Designing a nanobody against a bacterial glutaredoxin

The target is a glutaredoxin from Candidatus Defluviicoccus seviourii, a member of a family of small thiol redox proteins. The binder is a nanobody of 113 residues. All structures and binding effects described here come from computed models of the complex, not from measurements.

Target sequence: MATVEIYASPYCGYCHRAKRLLQDRNIPFEEIDVVMDPKRRQEMVQRAGGAQTVPQIFINGRHIGGSDQLAELDRAGQLQALLDAPENAAGADPA

Starting nanobody: QVQLQESGGGLVQPGGSLRLSCAASGTDSYLFHMGWYRQAPGKERELVASIFSGGSAYYAESVEGRFTISRDNVKNTLYLQMNSLKPEDTAMYYCRDLLYGSWGQGTQVTVSS

Co-folded model of the target and the binder:
Amino acid sequence: MATVEIYASPYCGYCHRAKRLLQDRNIPFEEIDVVMDPKRRQEMVQRAGGAQTVPQIFINGRHIGGSDQLAELDRAGQLQALLDAPENAAGADPA
Amino acid sequence: QVQLQESGGGLVQPGGSLRLSCAASGTDSYLFHMGWYRQAPGKERELVASIFSGGSAYYAESVEGRFTISRDNVKNTLYLQMNSLKPEDTAMYYCRDLLYGSWGQGTQVTVSS
Repeated sequence: MATVEIYASPYCGYCHRAKRLLQDRNIPFEEIDVVMDPKRRQEMVQRAGGAQTVPQIFINGRHIGGSDQLAELDRAGQLQALLDAPENAAGADPA
Repeated sequence: QVQLQESGGGLVQPGGSLRLSCAASGTDSYLFHMGWYRQAPGKERELVASIFSGGSAYYAESVEGRFTISRDNVKNTLYLQMNSLKPEDTAMYYCRDLLYGSWGQGTQVTVSS
């Protein structure tokens, strides 16, 4: 089962667009509300390599970016492969 | 399976400039999200800058205003223009495919008087 996480705000149009795209493709996701929880906003920024805007989307631990980046991956036919990929457990550090 | 090869490192005086390149090759090279990392001796590897295929870019605060990440989607090449270099920028610089996690071999940048 794929892990899809979206950091979002309830007042964010791009967040609604990203969620709609996932819903239209019947992709389950966990929504993480960054307005109600400042620790989750810090978590988002760290996981997203410093990006501070919502939405930020992760599929199996891989940082996808925001609404525009999700739509690009969808148009490129890459979403299913990412959903099927193994969980990205190693933020791989070269030896 | 993308292969990444960095070049353009070297020795430069403080205040100088360098341009790093990262050539990507492979039969299925879809370069969605690319970045530059650096690692100084005794420190953790840190993200310096990243860029999405559509051009949206991020910079670490320590390099913002001095470094510019860019990409050439025709040549499948990622660049890092480094201006106003400081001794604290001395590190091994690595190119990474942030979507799939592939790393390059690194190129050394040394800023010394």

Residues are numbered sequentially along each chain, without an antibody numbering scheme. The site on the target combines a strand, Arg62 to Gly65, with a helical surface that includes Gln69, Glu72, Leu73, Ala76, Gln78 and Leu82. The loop residues Gly49, Gly50, Ala85 and Pro94 lie at its edges. Every mutation is in the nanobody, and each round is compared with the parent sequence, the best design up to that point.

The first round changes Leu99 to Phe in CDR3, and the variant is predicted to bind more weakly. Leu99 rests against the target's Leu82 and makes a backbone hydrogen bond to its Arg62. With Phe, no reliable complex emerges, perhaps because a rigid ring fits this spot less well than a branched chain.

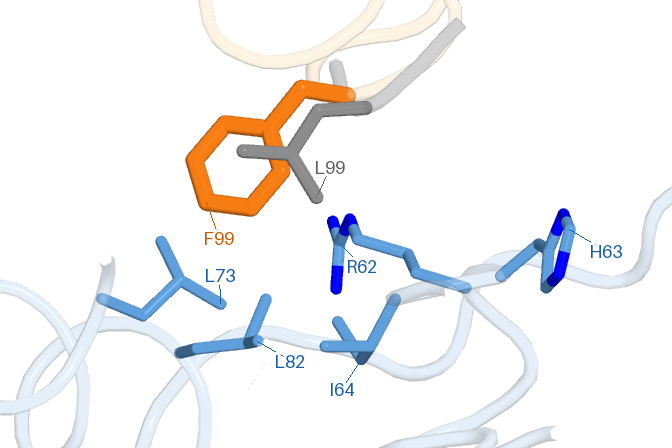
Leu99 to Phe near the target's Arg62 and Leu82, with the old side chain in gray, the new one in orange and target residues in blue. Only one of the repeated predictions is pictured each time, with dashes for its possible hydrogen bonds; the text goes by what most predictions agree on, which may be fewer bonds.

Next comes Arg96 to Phe, also in CDR3, which is predicted to be very harmful. Arg96 only grazes the target's Gly91, and the variant has no dependable placement. So faint a contact does not explain the loss.

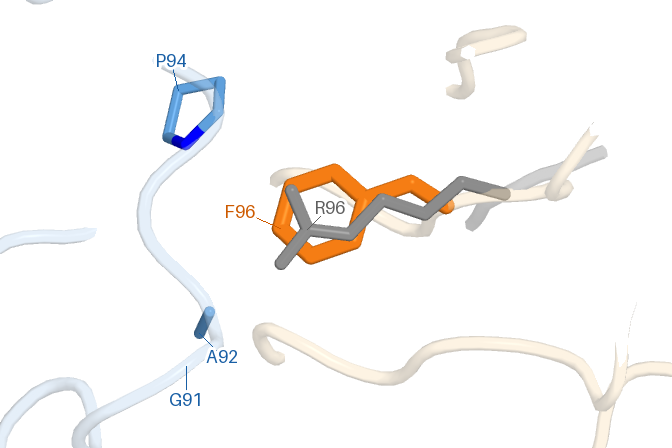
Arg96 to Phe beside the target's Gly91, Ala92 and Pro94.

In CDR2, Phe52 to Thr comes out far behind in the prediction. The ring lies across the target's Ile64, Gly65 and Gln69, where the glycine leaves room for a flat group to approach the backbone. Threonine probably cannot cover that surface, and the binding mode becomes uncertain.

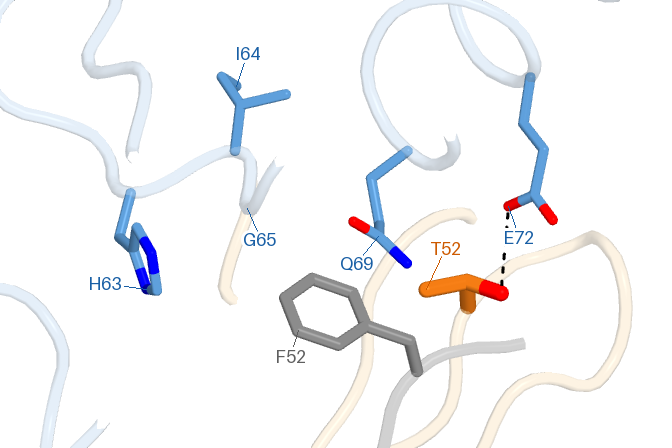
Phe52 to Thr with the target's Ile64, Gly65 and Gln69.

Round four combines Phe32 to Trp in CDR1, Tyr58 to His in CDR2 and Tyr100 to Trp in CDR3, and is expected to give a weaker binder. In the parent, Phe32 sits among the target's Ile64, Gln69, Glu72 and Leu73, Tyr58 skims its loop at Gly49, and Tyr100 hydrogen bonds to its Gln78. The variant finds no convincing fit, and no single mutation can be blamed.

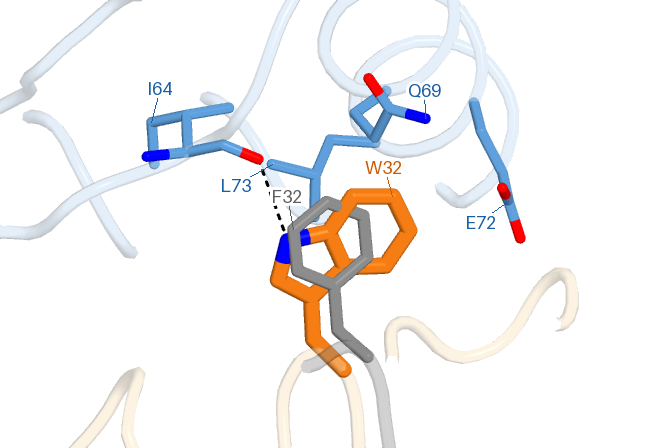
Phe32 to Trp among the target's Ile64, Gln69, Glu72 and Leu73.

Gly54 to Asp, in CDR2, is predicted to diminish binding sharply. Gly54 lightly touches the target's Glu72, and the variant cannot be placed reliably. An added carboxylate may be repelled by this acidic neighborhood, or the loop may need glycine's flexibility.

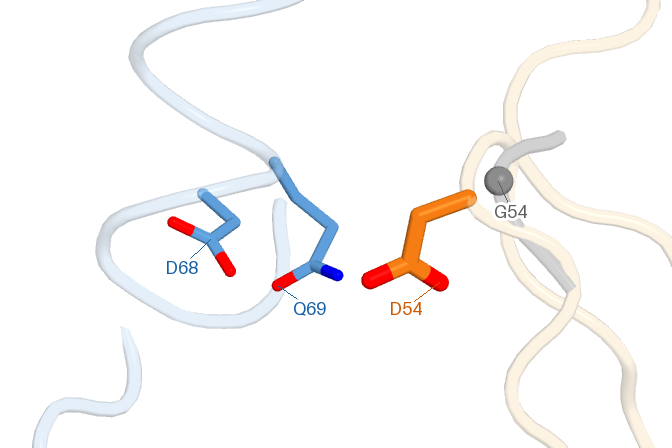
Gly54 to Asp, overlaid on the parent's pose, near the target's Asp68 and Gln69.

One position earlier, Ser53 to Arg is predicted to bind more tightly. Serine's hydrogen bond to the target's Glu72 gives way to a glancing contact. Elsewhere the binder's Tyr58 gains a hydrogen bond to the backbone of Gly49, while Tyr30 loses contact with Leu73, Phe32 with Ile64 and Tyr100 with Gln78. These shifts do not readily explain the gain, though a positive charge near Glu72 may help. Arg53 joins the parent sequence.

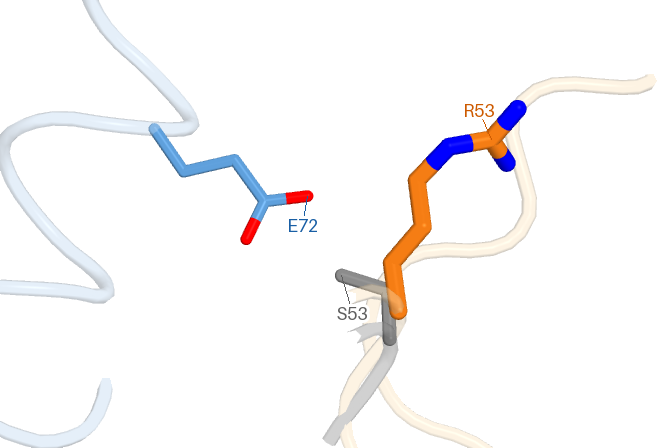
Ser53 to Arg next to the target's Glu72.

Phe52 to His is expected to make a much weaker binder. Histidine offers a ring to the target's Ile64, Gly65 and Gln69, but a smaller and more polar one, and the modelled complex is unreliable. Flatness alone seems insufficient here.

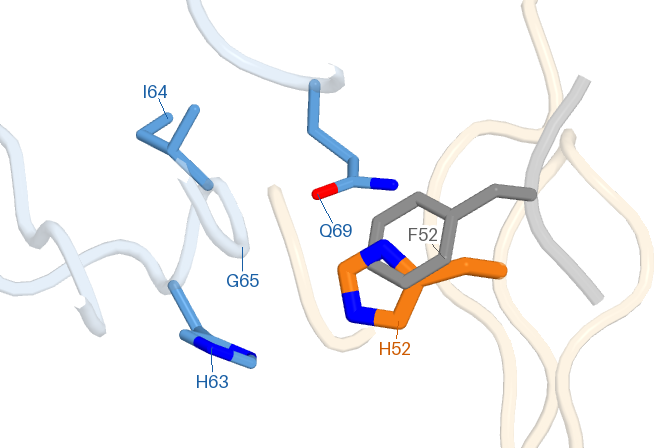
Phe52 to His against the target strand from His63 to Gly65, and Gln69.

Round eight tests Tyr100 to Trp alone, and it is predicted to boost binding. In the current parent, the tyrosine leans only on the target's Leu82. Tryptophan keeps that contact and reaches Arg62 and Ala85, so its larger ring plausibly buries more surface. Trp100 is kept. It also appeared in round four, a reminder that a combination says little about each member.

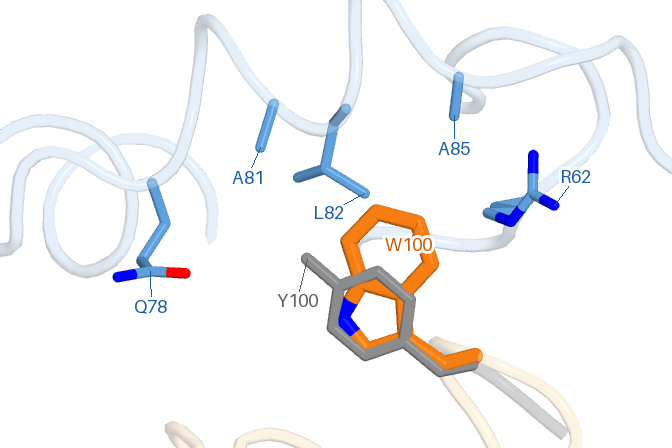
Tyr100 to Trp with the target's Arg62, Leu82 and Ala85.

Tyr30 to Arg in CDR1, Phe32 to Tyr and Arg53 to Lys together fall far behind in the prediction. In the parent, Tyr30 covers the target's Ala76 and Gln78, Phe32 meets its Gln69, Glu72 and Leu73, and Arg53 brushes Glu72. The variant has no trustworthy arrangement. Making both CDR1 side chains more polar may be costly, but the effects cannot be separated.

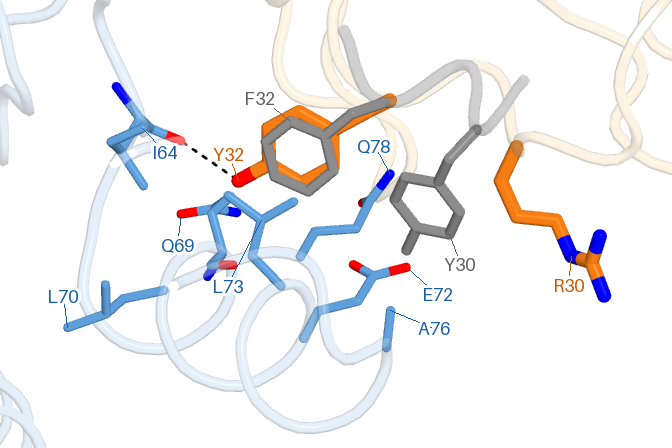
Phe32 to Tyr and Tyr30 to Arg along the target's Gln69, Glu72, Leu73, Ala76 and Gln78.

Phe32 to Leu, Tyr58 to Trp and Arg96 to Ser together come out ahead in the prediction. Leu32 keeps the contacts with the target's Gln69 and Leu73, trading Glu72 for Ile64. Trp58 only skims Gly49 and Gly50, where tyrosine rested on Gly50, and Ser96 gives up arginine's faint contacts with the target's tail. The binder's Tyr30 now lies against Glu72, while its Phe52 leaves Ile64. Leucine may suit the nonpolar patch, but the credit belongs to the set, and all three are carried forward.

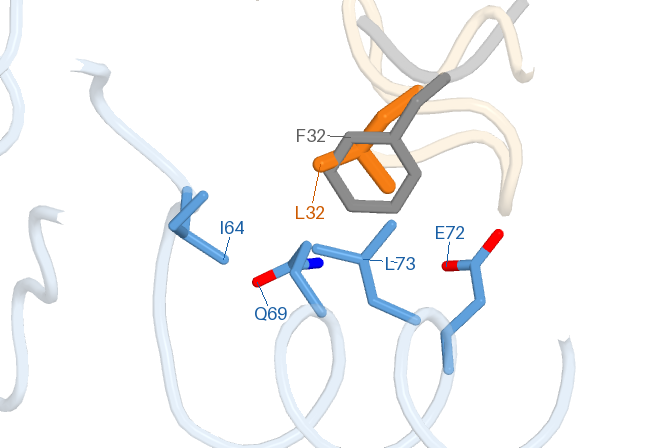
Phe32 to Leu amid the target's Ile64, Gln69, Glu72 and Leu73.

Phe52 to Tyr is predicted to be harmless, with binding about unchanged. Both side chains lie on the target's Gly65 and Gln69, and the hydroxyl finds no new partner. Taken with Thr and His, this suggests that the six-membered aromatic ring is what matters. The parent keeps Phe52.

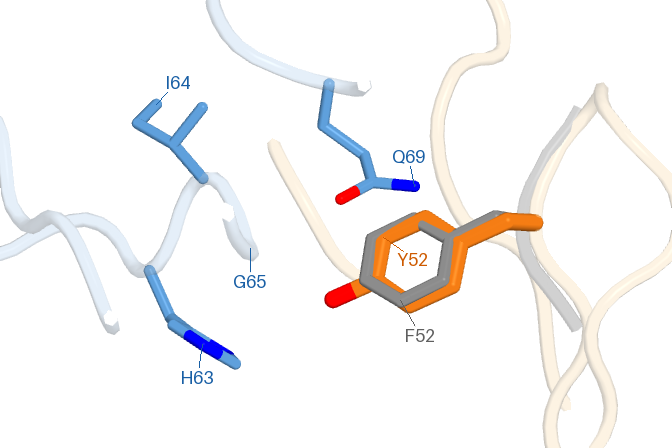
Phe52 to Tyr over the target's Gly65 and Gln69.

Round twelve joins Leu32 to Arg, Arg53 to Tyr and Leu99 to Val, and is predicted to bind far more weakly. In the parent, Leu32 contacts the target's Ile64, Gln69 and Leu73, Arg53 now lies against Glu72, and Leu99 meets Leu82. The variant has no clear binding mode. A charge on a nonpolar patch, a lost charge near Glu72 and a shorter reach toward Leu82 are all possible causes.

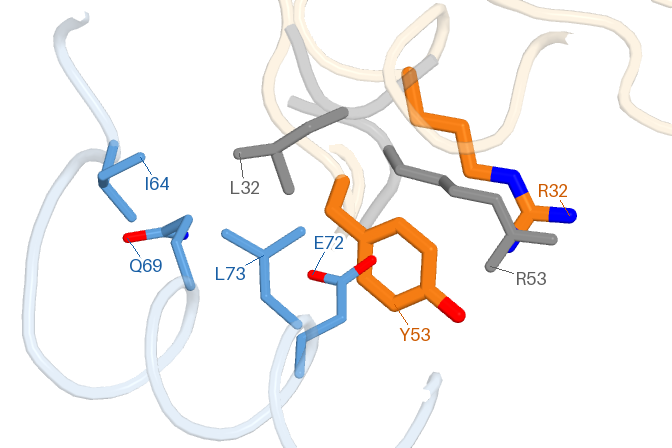
Leu32 to Arg and Arg53 to Tyr, overlaid on the parent's pose, with the target's Ile64, Gln69, Glu72 and Leu73.

The combination of Tyr30 to Arg, Leu32 to Ser and Phe52 to Trp is predicted to be very harmful. It replaces Tyr30, which hydrogen bonds to the target's Glu72, along with the side chains covering Ile64, Gly65 and Gln69. No credible complex results, and with so much packing altered, the cause stays open.

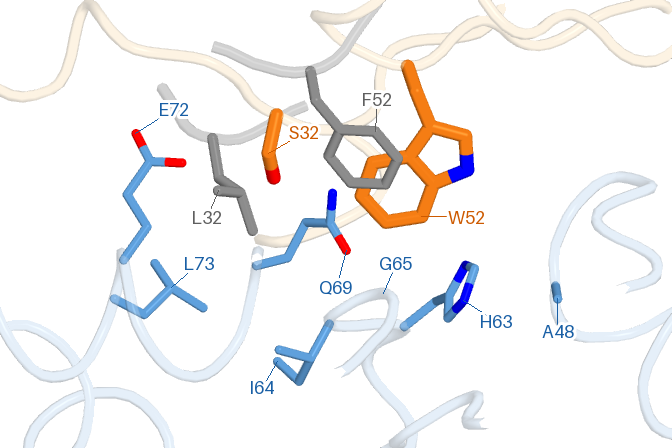
Phe52 to Trp and Leu32 to Ser around the target's Ile64, Gly65, Gln69 and Leu73.

Ser96 to Arg restores the original residue and is predicted to be helpful. Serine has no consistent target contact, and arginine only brushes the target's Pro94, too little to explain the gain. The result suggests that round ten improved despite its serine. Arg96 returns to the parent sequence.

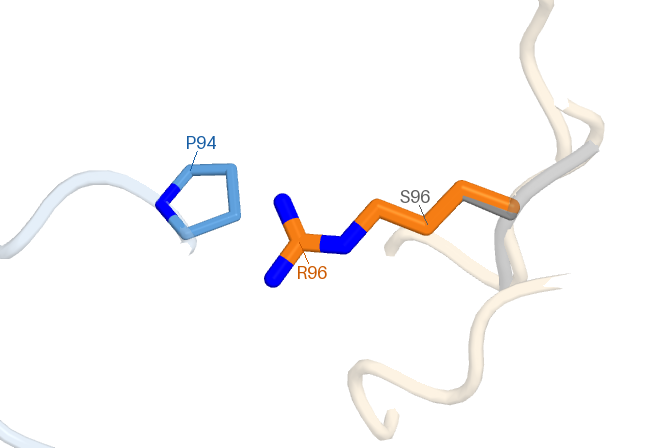
Ser96 to Arg near the target's Pro94.

Leu32 to Met, Arg53 to Tyr and Arg96 to Tyr are together expected to give a far weaker binder. The original side chains meet the target's Gln69 and Leu73, Glu72 and, faintly, Pro94, respectively, and the variant's placement is doubtful. Losing two arginines may matter, as each was favored in a single-mutation comparison, but this round isolates neither.

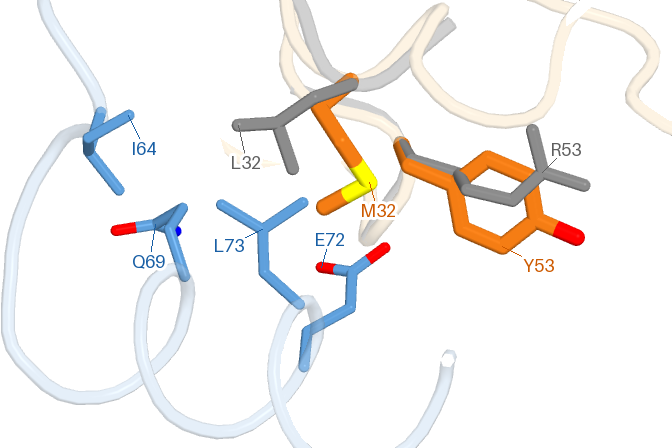
Leu32 to Met and Arg53 to Tyr, overlaid on the parent's pose, by the target's Gln69, Glu72 and Leu73.

Tyr30 to Leu is predicted to diminish binding greatly. Leucine still touches the target's Glu72, Leu73 and Ala76, but loses the hydrogen bond to Glu72 and the contact with Gln78. New hydrogen bonds from the binder's Asp28 backbone to Gln78, and from its Trp58 to the Gly49 backbone, do not compensate. The site appears to need tyrosine's reach and hydroxyl as well as nonpolar bulk.

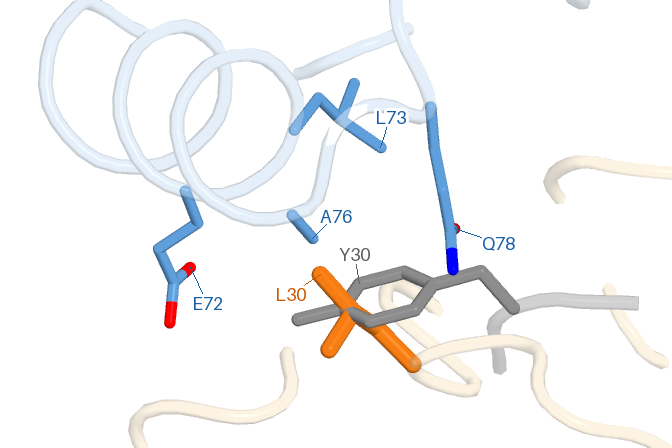
Tyr30 to Leu facing the target's Glu72, Leu73, Ala76 and Gln78.

The best design is the one from round fourteen, which carries Phe32 to Leu, Ser53 to Arg, Tyr58 to Trp and Tyr100 to Trp. It has a confidently modelled interface and is predicted to bind far more tightly than the starting nanobody.

Final nanobody: QVQLQESGGGLVQPGGSLRLSCAASGTDSYLLHMGWYRQAPGKERELVASIFRGGSAWYAESVEGRFTISRDNVKNTLYLQMNSLKPEDTAMYYCRDLLWGSWGQGTQVTVSS

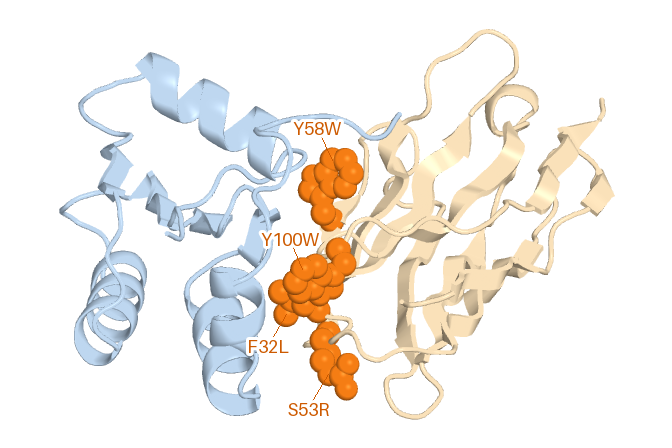
The final complex, with the target in pale blue, the binder in pale orange and side chains that differ from the start as orange spheres.

For this target, the predictions favor nonpolar packing with a few well-placed polar groups. On the helical surface, they favor the binder's Tyr30, hydrogen bonded to the target's Glu72, and Arg53 beside that same glutamate. Leu32 covers the target's Gln69 and Leu73, although its benefit is seen only together with Trp58. Binder position 52 prefers Phe or Tyr over the target's Gly65. Leu99 and the broad ring of Trp100 share the target's Leu82, the framework residue Trp103 rests on its Pro94, and Arg96 is preferred despite minimal contact. The predictions argue against Leu at binder position 30, Thr or His at 52, Asp at 54, and Phe at 96 or 99. Charged or polar residues at 32 also look unpromising, though that evidence comes only from combined mutations.